Designing a minibinder against a putative pterin-4-alpha-carbinolamine dehydratase

The surface in question is a strand, a neighbouring helix and nearby loops of a putative pterin-4-alpha-carbinolamine dehydratase from Chloroflexota. A 77-residue minibinder covers it mainly with its own fourth strand and second helix.

The target sequence, possibly one domain of the protein: MKELLYKSEIEAALADLHGWHYMKGCIVKTVKTEGFLKAISFVNSVAKLSEDQSHHPQISINFSKVSLCVTTHDAGGITKKDIELARKIDHIKC

The starting binder: HNWLARKSYGGRSVFATVRGDKLTFYVHKGEVERESEEEASREALVVLTVTIPPDEEPREFARYVIDLNLRGLAALS

A model of the two together, with the target as the first chain:
Amino acid sequence: MKELLYKSEIEAALADLHGWHYMKGCIVKTVKTEGFLKAISFVNSVAKLSEDQSHHPQISINFSKVSLCVTTHDAGGITKKDIELARKIDHIKC
Amino acid sequence: HNWLARKSYGGRSVFATVRGDKLTFYVHKGEVERESEEEASREALVVLTVTIPPDEEPREFARYVIDLNLRGLAALS
Repeated sequence: MKELLYKSEIEAALADLHGWHYMKGCIVKTVKTEGFLKAISFVNSVAKLSEDQSHHPQISINFSKVSLCVTTHDAGGITKKDIELARKIDHIKC
Repeated sequence: HNWLARKSYGGRSVFATVRGDKLTFYVHKGEVERESEEEASREALVVLTVTIPPDEEPREFARYVIDLNLRGLAALS
């Protein structure tokens, strides 16, 4: 069973991360890369982390920008899994 | 919108459609026989959206992205 985080817990966790915002039941980040191939490379890195964590974001690529939306759909909100995935994503070099 | 491709990646089905300047991938668990976007989107485990550059032919671009073997598409489920 996954435990939903309260808004105050989410905001505290995001303070330790880089560029993540809480919006409409998701934590979101946009990463600007140096070009489309770099954006694809970044997405592949995110995908590998997601598989390793068995937890998956929604992803959008707009040219060189990658937008991520992370939430725990089965729980209906943000859990520690979302925060941990976001933390690992912050360590991807791009 | 157009139904461009069906591919199998690691035991998962990947479907791609084009609408305007957006390429959308739908990733499902297992092998799936689907004939409509509505069915694909309703059962999709993962959705990835990519903006198509204006100087790219949409079907060629879709194949190029698929051929990059985006493990993320298959792994995002």

Every structure and every effect on binding described here is computed, and none is measured. Each mutant is made from, and compared with, the current lead, which is initially the starting binder.

1. Problem: What follows from swapping Y to R at position 64, in the binder's second helix? Solution: The swap is predicted to be neutral. Y64 rests against target F36, whereas arginine finds no lasting partner. Binder V47 meanwhile gains a backbone hydrogen bond to target I59. The tyrosine contact seems dispensable, and the lead is unchanged.

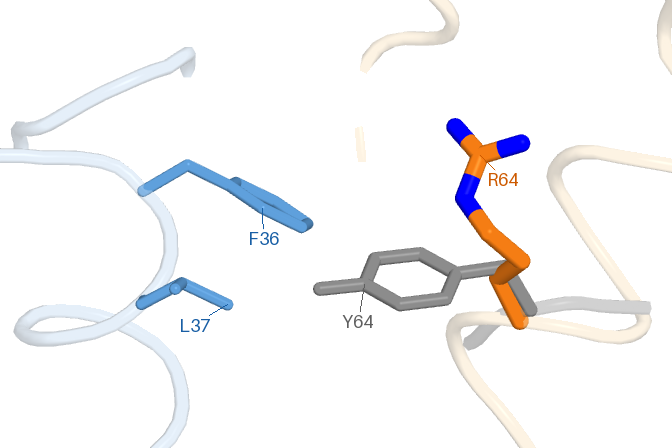
Y to R at binder position 64 beside target F36 and L37, with the old side chain gray, the new one orange and target residues blue. In every panel, a dashed line is a polar contact in that particular model; the text goes by what most predictions agree on, which may be fewer bonds.

2. Problem: How does L to E at position 48, in the binder's fourth strand, fare? Solution: It is strongly disfavored by the calculation. L48 lies against target I59 and I61, and with glutamate the binder cannot be placed reliably. Burying a charge among these hydrocarbon side chains is probably costly.

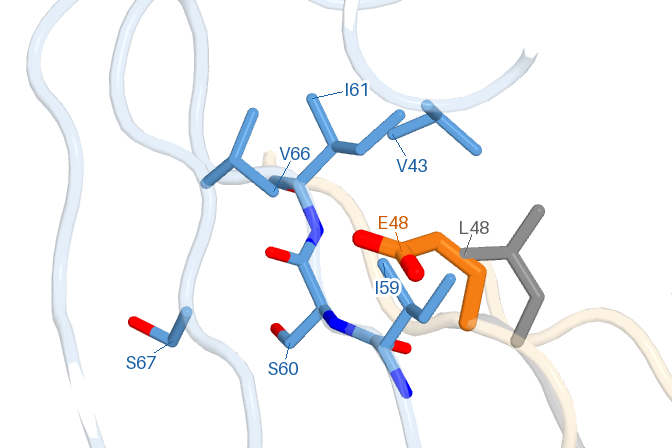
L to E at position 48, overlaid on the earlier pose, with target V43, I59, S60 and I61.

3. Problem: What about F to L at position 61, in the binder's second helix? Solution: The mutant ranks lower. Binder F61 meets target F36, while the leucine version has no dependable docked arrangement. Leucine is also hydrophobic, so the ring's size or flat shape may be what matters.

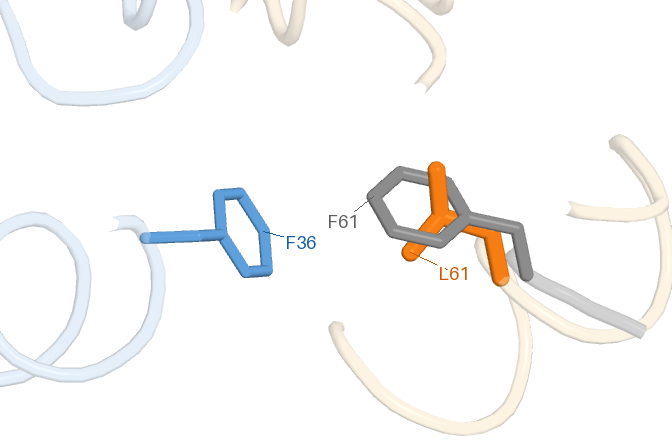
F to L at position 61, overlaid on the earlier pose, with target F36.

4. Problem: What does L to R at binder position 48 do? Solution: It is predicted to be severely damaging. The model no longer settles on a complex once arginine replaces the leucine touching target I59 and I61. Both charges fare badly, suggesting that this spot needs nonpolar character.

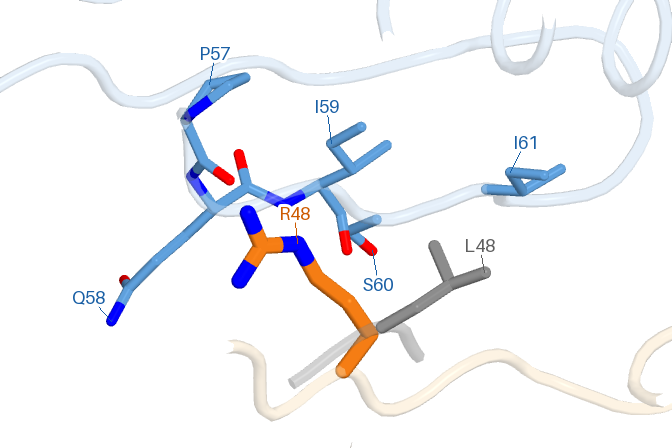
L to R at position 48, overlaid on the earlier pose, with target P57 through I61.

5. Problem: Where does T to F at position 51, in the binder's fourth strand, rank? Solution: It ranks level with the lead and is not kept. Phenylalanine retains the backbone hydrogen bond to target I61 and the contact with N62, but loses F63. Binder L76 picks up target K48. Backbone pairing can survive a change of side chain, which may explain the tolerance.

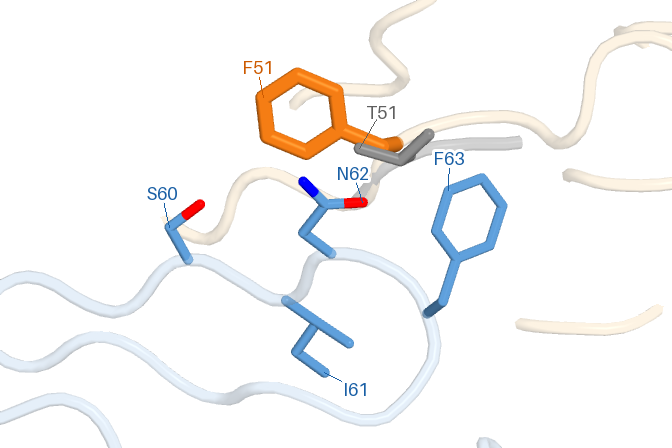
T to F at position 51, with target S60 through F63.

6. Problem: What comes of R to E at position 19, in the binder's second strand? Solution: The charge reversal is predicted to be neutral. Neither residue engages the target. Elsewhere, binder V47 bonds to the backbone of target I59, binder T49 meets target S60, and binder N69 hydrogen-bonds to target N44, without displacing the lead.

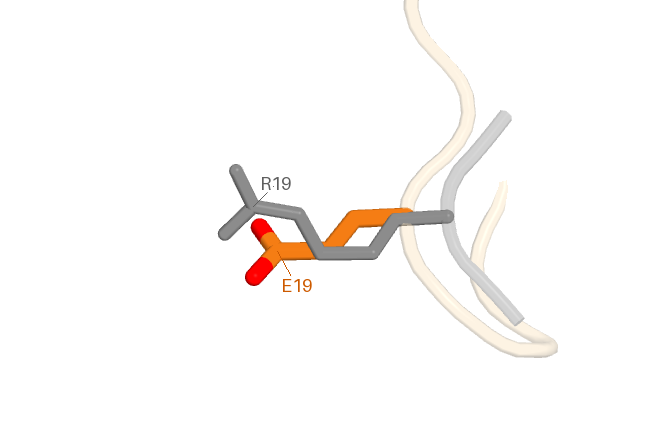
R to E at position 19, with no target residue near enough to draw.

7. Problem: How is V to T at position 47, in the binder's fourth strand, judged? Solution: It is predicted to be tolerated, with no gain. Valine only grazes target I59, while the similarly shaped threonine makes a backbone hydrogen bond to it. Binder T49 and L76 also reach target S60 and N44, respectively. Valine forms the same bond in other mutants, so the hydroxyl seems unnecessary. The lead stands.

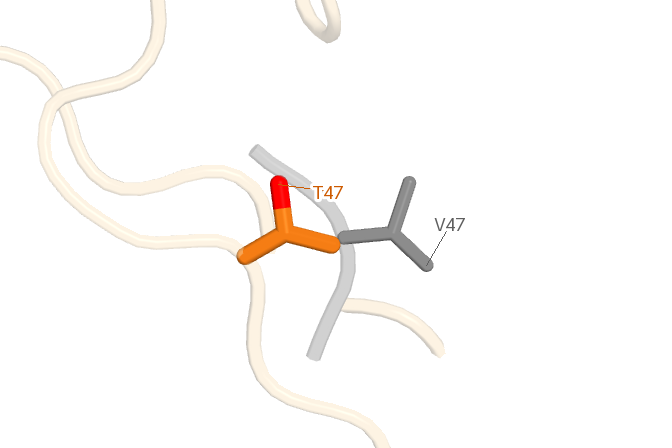
V to T at position 47, with no target residue near enough to draw.

8. Problem: What happens with V to I at position 46, in the binder's fourth strand, plus N to G at position 69, in its second helix? Solution: The pair is favored by the calculation and becomes the current lead. Neither original residue holds a contact. Now the longer I46 reaches target H56, and G69 brushes target I40 and N44. Binder V47 pairs with the backbone of target I59, and binder L76 meets target E51. Since the swaps arrive together, neither can claim the credit.

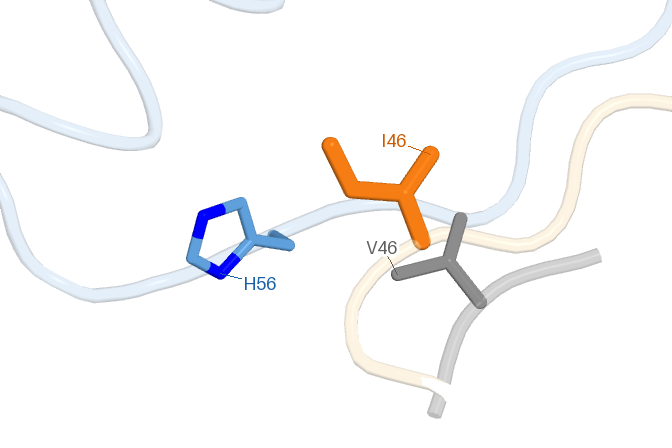
V to I at position 46, with target H56.

9. Problem: What is the effect of V to Y at position 65, in the binder's second helix? Solution: The mutant ranks far lower. Valine sits lightly against target F36 and I40, and tyrosine leaves the binder's placement uncertain. A light contact need not mean spare room, and the ring probably crowds the target helix.

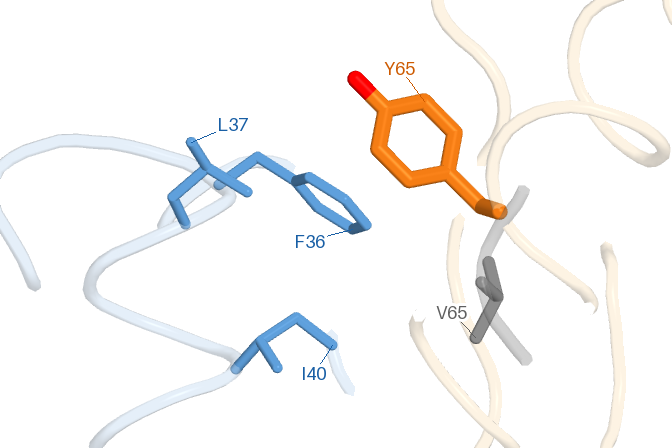
V to Y at position 65, with target F36, L37 and I40.

10. Problem: And I to G at binder position 46? Solution: This is predicted to be neutral, so isoleucine stays. Removing the side chain loses the contact with target H56, and binder L76 leaves target E51. Neither contact appears to contribute much.

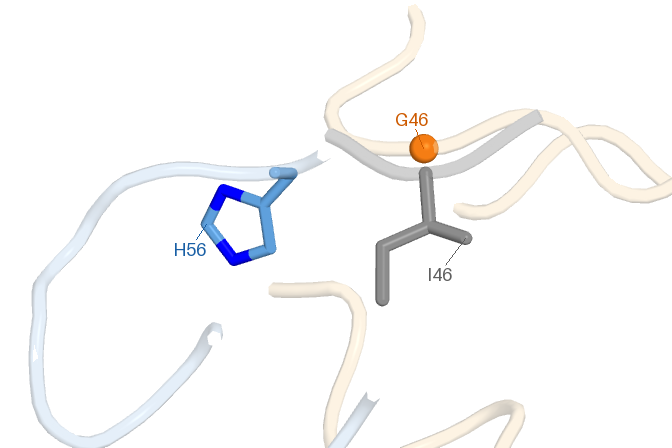
I to G at position 46, with target H56.

11. Problem: How does V to T at position 50, in the binder's fourth strand, compare? Solution: It is predicted to be highly deleterious. V50 nestles against target F36 and I61, but the threonine mutant yields no trustworthy complex. The shape hardly changes, so the likely cost is a hydroxyl in an oily site. Position 47 accepts this same swap, showing how much the surroundings matter.

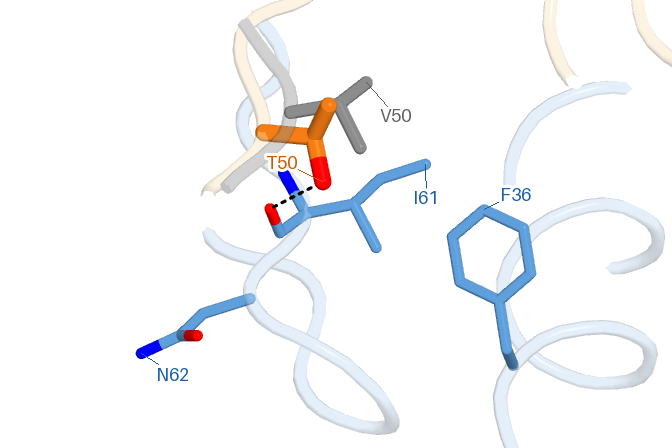
V to T at position 50, with target F36, I61 and N62.

12. Problem: What results from L to G at binder position 48? Solution: The mutant is heavily disfavored by the calculation. Without the leucine against target I59 and I61, docking becomes unreliable. Avoiding charge is apparently not enough: glycine fills no space and may also loosen the strand.

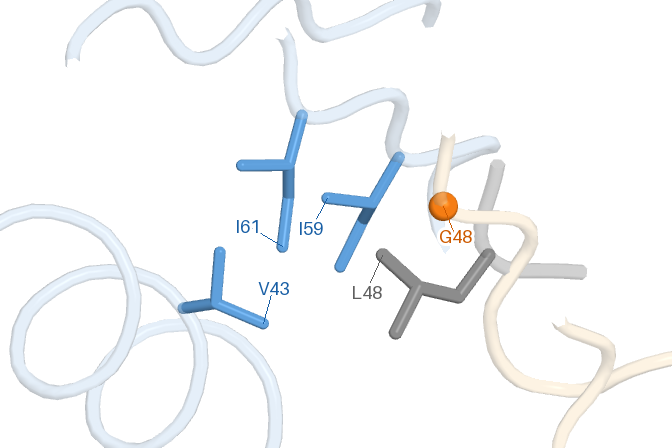
L to G at position 48, with target V43, I59 and I61.

13. Problem: Where does L to F at position 68, in the binder's second helix, land? Solution: It ranks about the same and is not adopted. Leucine touches target L37, and the larger ring adds I40. Binder G69 gains a backbone hydrogen bond to target N44, while binder L76 loses target E51. Either hydrophobic residue seems to fit.

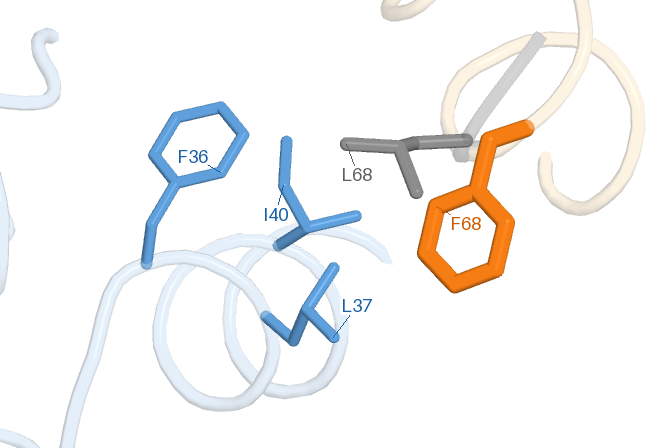
L to F at position 68, with target F36, L37 and I40.

14. Problem: What does R to P at position 34, in a binder loop, bring? Solution: It is predicted to be beneficial and joins the current lead. Neither residue has a persistent target contact, so contacts do not explain the result. Proline might stiffen the loop, but that is conjecture.

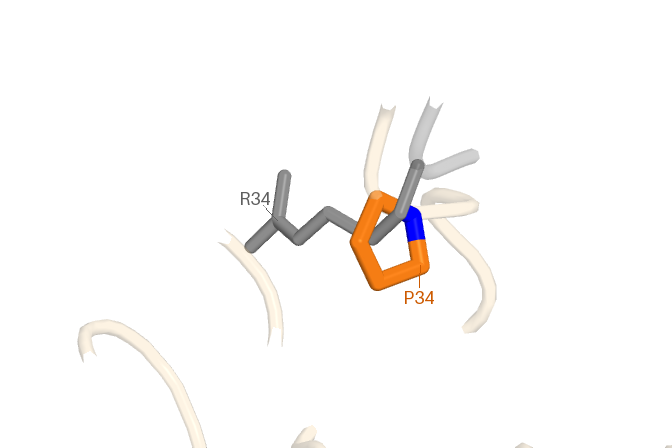
R to P at position 34, with no target residue near enough to draw.

15. Problem: What of I to T at position 46 together with L to A at position 48, both in the binder's fourth strand? Solution: The mutant ranks much lower. Where I46 rests on target H56, threonine only skims H56, P57 and I59. Alanine loses target I61 and scarcely reaches I59. Binder T49 loses target S60, though binder P53 gains target F63. Given the glycine results at both positions, the shortened residue 48 is the likelier cause, although this mutant cannot separate the two.

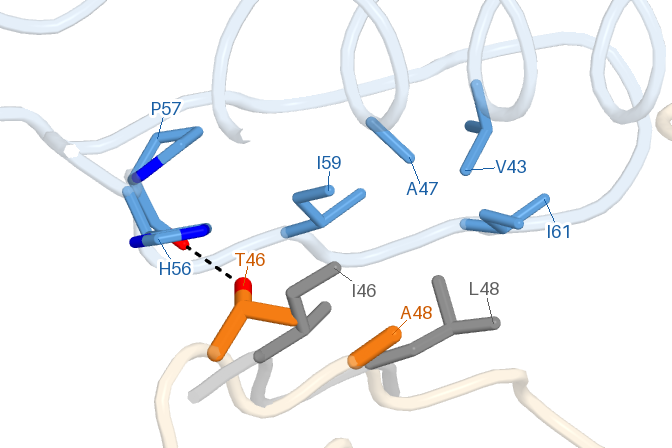
I to T at position 46 and L to A at position 48, with target V43, A47, H56, P57, I59 and I61.

16. Problem: How does G to Q at binder position 69 turn out? Solution: It is predicted to be strongly advantageous and gives a new lead. Glycine brushes target I40 and N44, and glutamine brushes only N44, so the larger changes lie elsewhere. Binder K29 forms a salt bridge with target E51, which binder L45 also touches, while binder R12 comes near the like-charged target K48. Binder I46 leaves target H56, and binder T51 loses a hydrogen bond to target N62. Glutamine suits a helix better than glycine and may help reseat the binder.

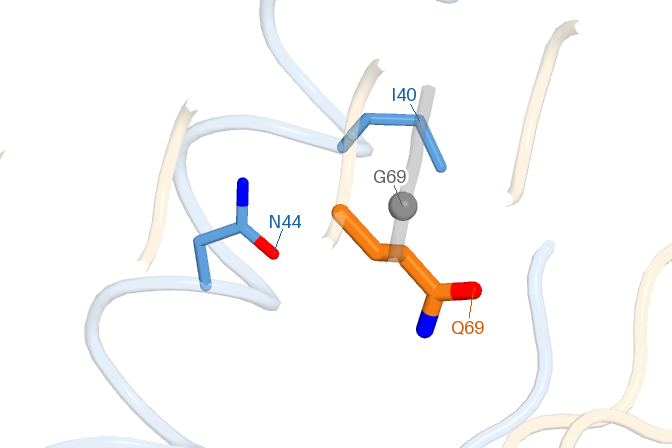
G to Q at position 69, with target I40 and N44.

17. Problem: What follows from L to W at position 48 combined with T to F at position 51, both in the binder's fourth strand? Solution: The pair is predicted to be very damaging. In the lead, L48 fits against target V43, I59, S60 and I61, while T51 pairs with the backbone of target I61 and touches N62. The mutant has no credible docked position. The swap at 51 alone is tolerated in the starting binder, so an oversized tryptophan is the more probable cause.

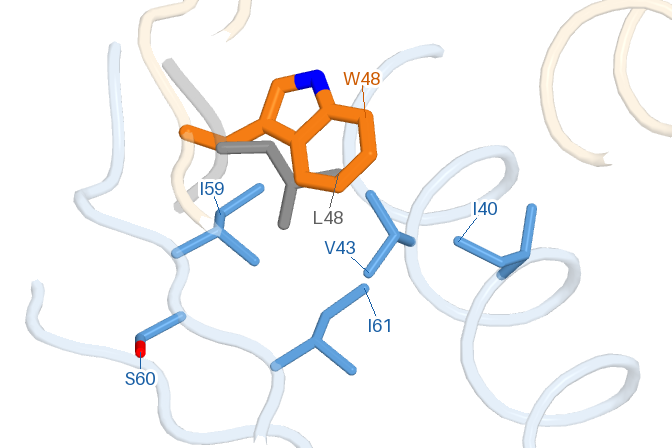
L to W at position 48, with target I40, V43, I59, S60 and I61.

The best design is mutant 16, which ranks far above the start and has a confidently modelled interface. It carries R to P at position 34, V to I at position 46 and, by way of glycine, N to Q at position 69.

Its sequence: HNWLARKSYGGRSVFATVRGDKLTFYVHKGEVEPESEEEASREALIVLTVTIPPDEEPREFARYVIDLQLRGLAALS

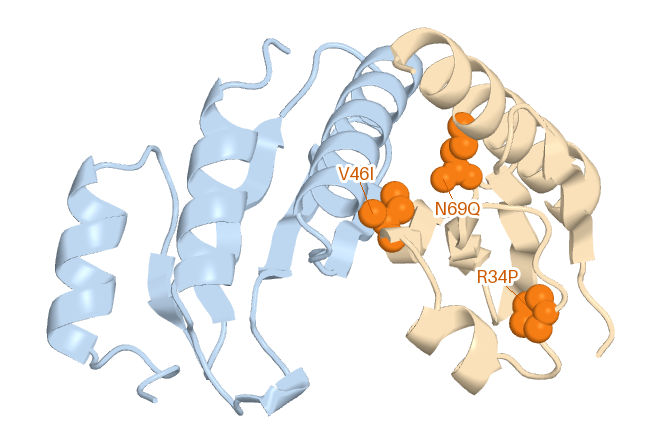
The whole final complex, with the target pale blue, the binder pale orange and side chains that differ from the start as orange spheres.

The predictions favor a binder strand that pairs with the backbone of target I59 and I61 through binder T49 and T51, and presents well-fitted nonpolar side chains. These are leucine at binder position 48, against target V43, I59 and I61, and valine at 50, against target F36 and I61. On the binder helix, they favor an aromatic ring at 61 and a compact residue at 65, both facing target F36, and glutamine over glycine at 69.

At the rim, the best model has salt bridges from binder R12 and K29 to target E51, though their contribution is not tested separately. Proline at binder position 34 is favored without any direct contact, while binder positions 19, 46, 47, 51, 64 and 68 tolerate the single swaps tried. The calculations argue against charge or lost bulk at binder position 48, and probably excess bulk too, as well as a hydroxyl at 50, leucine at 61 and a large ring at 65.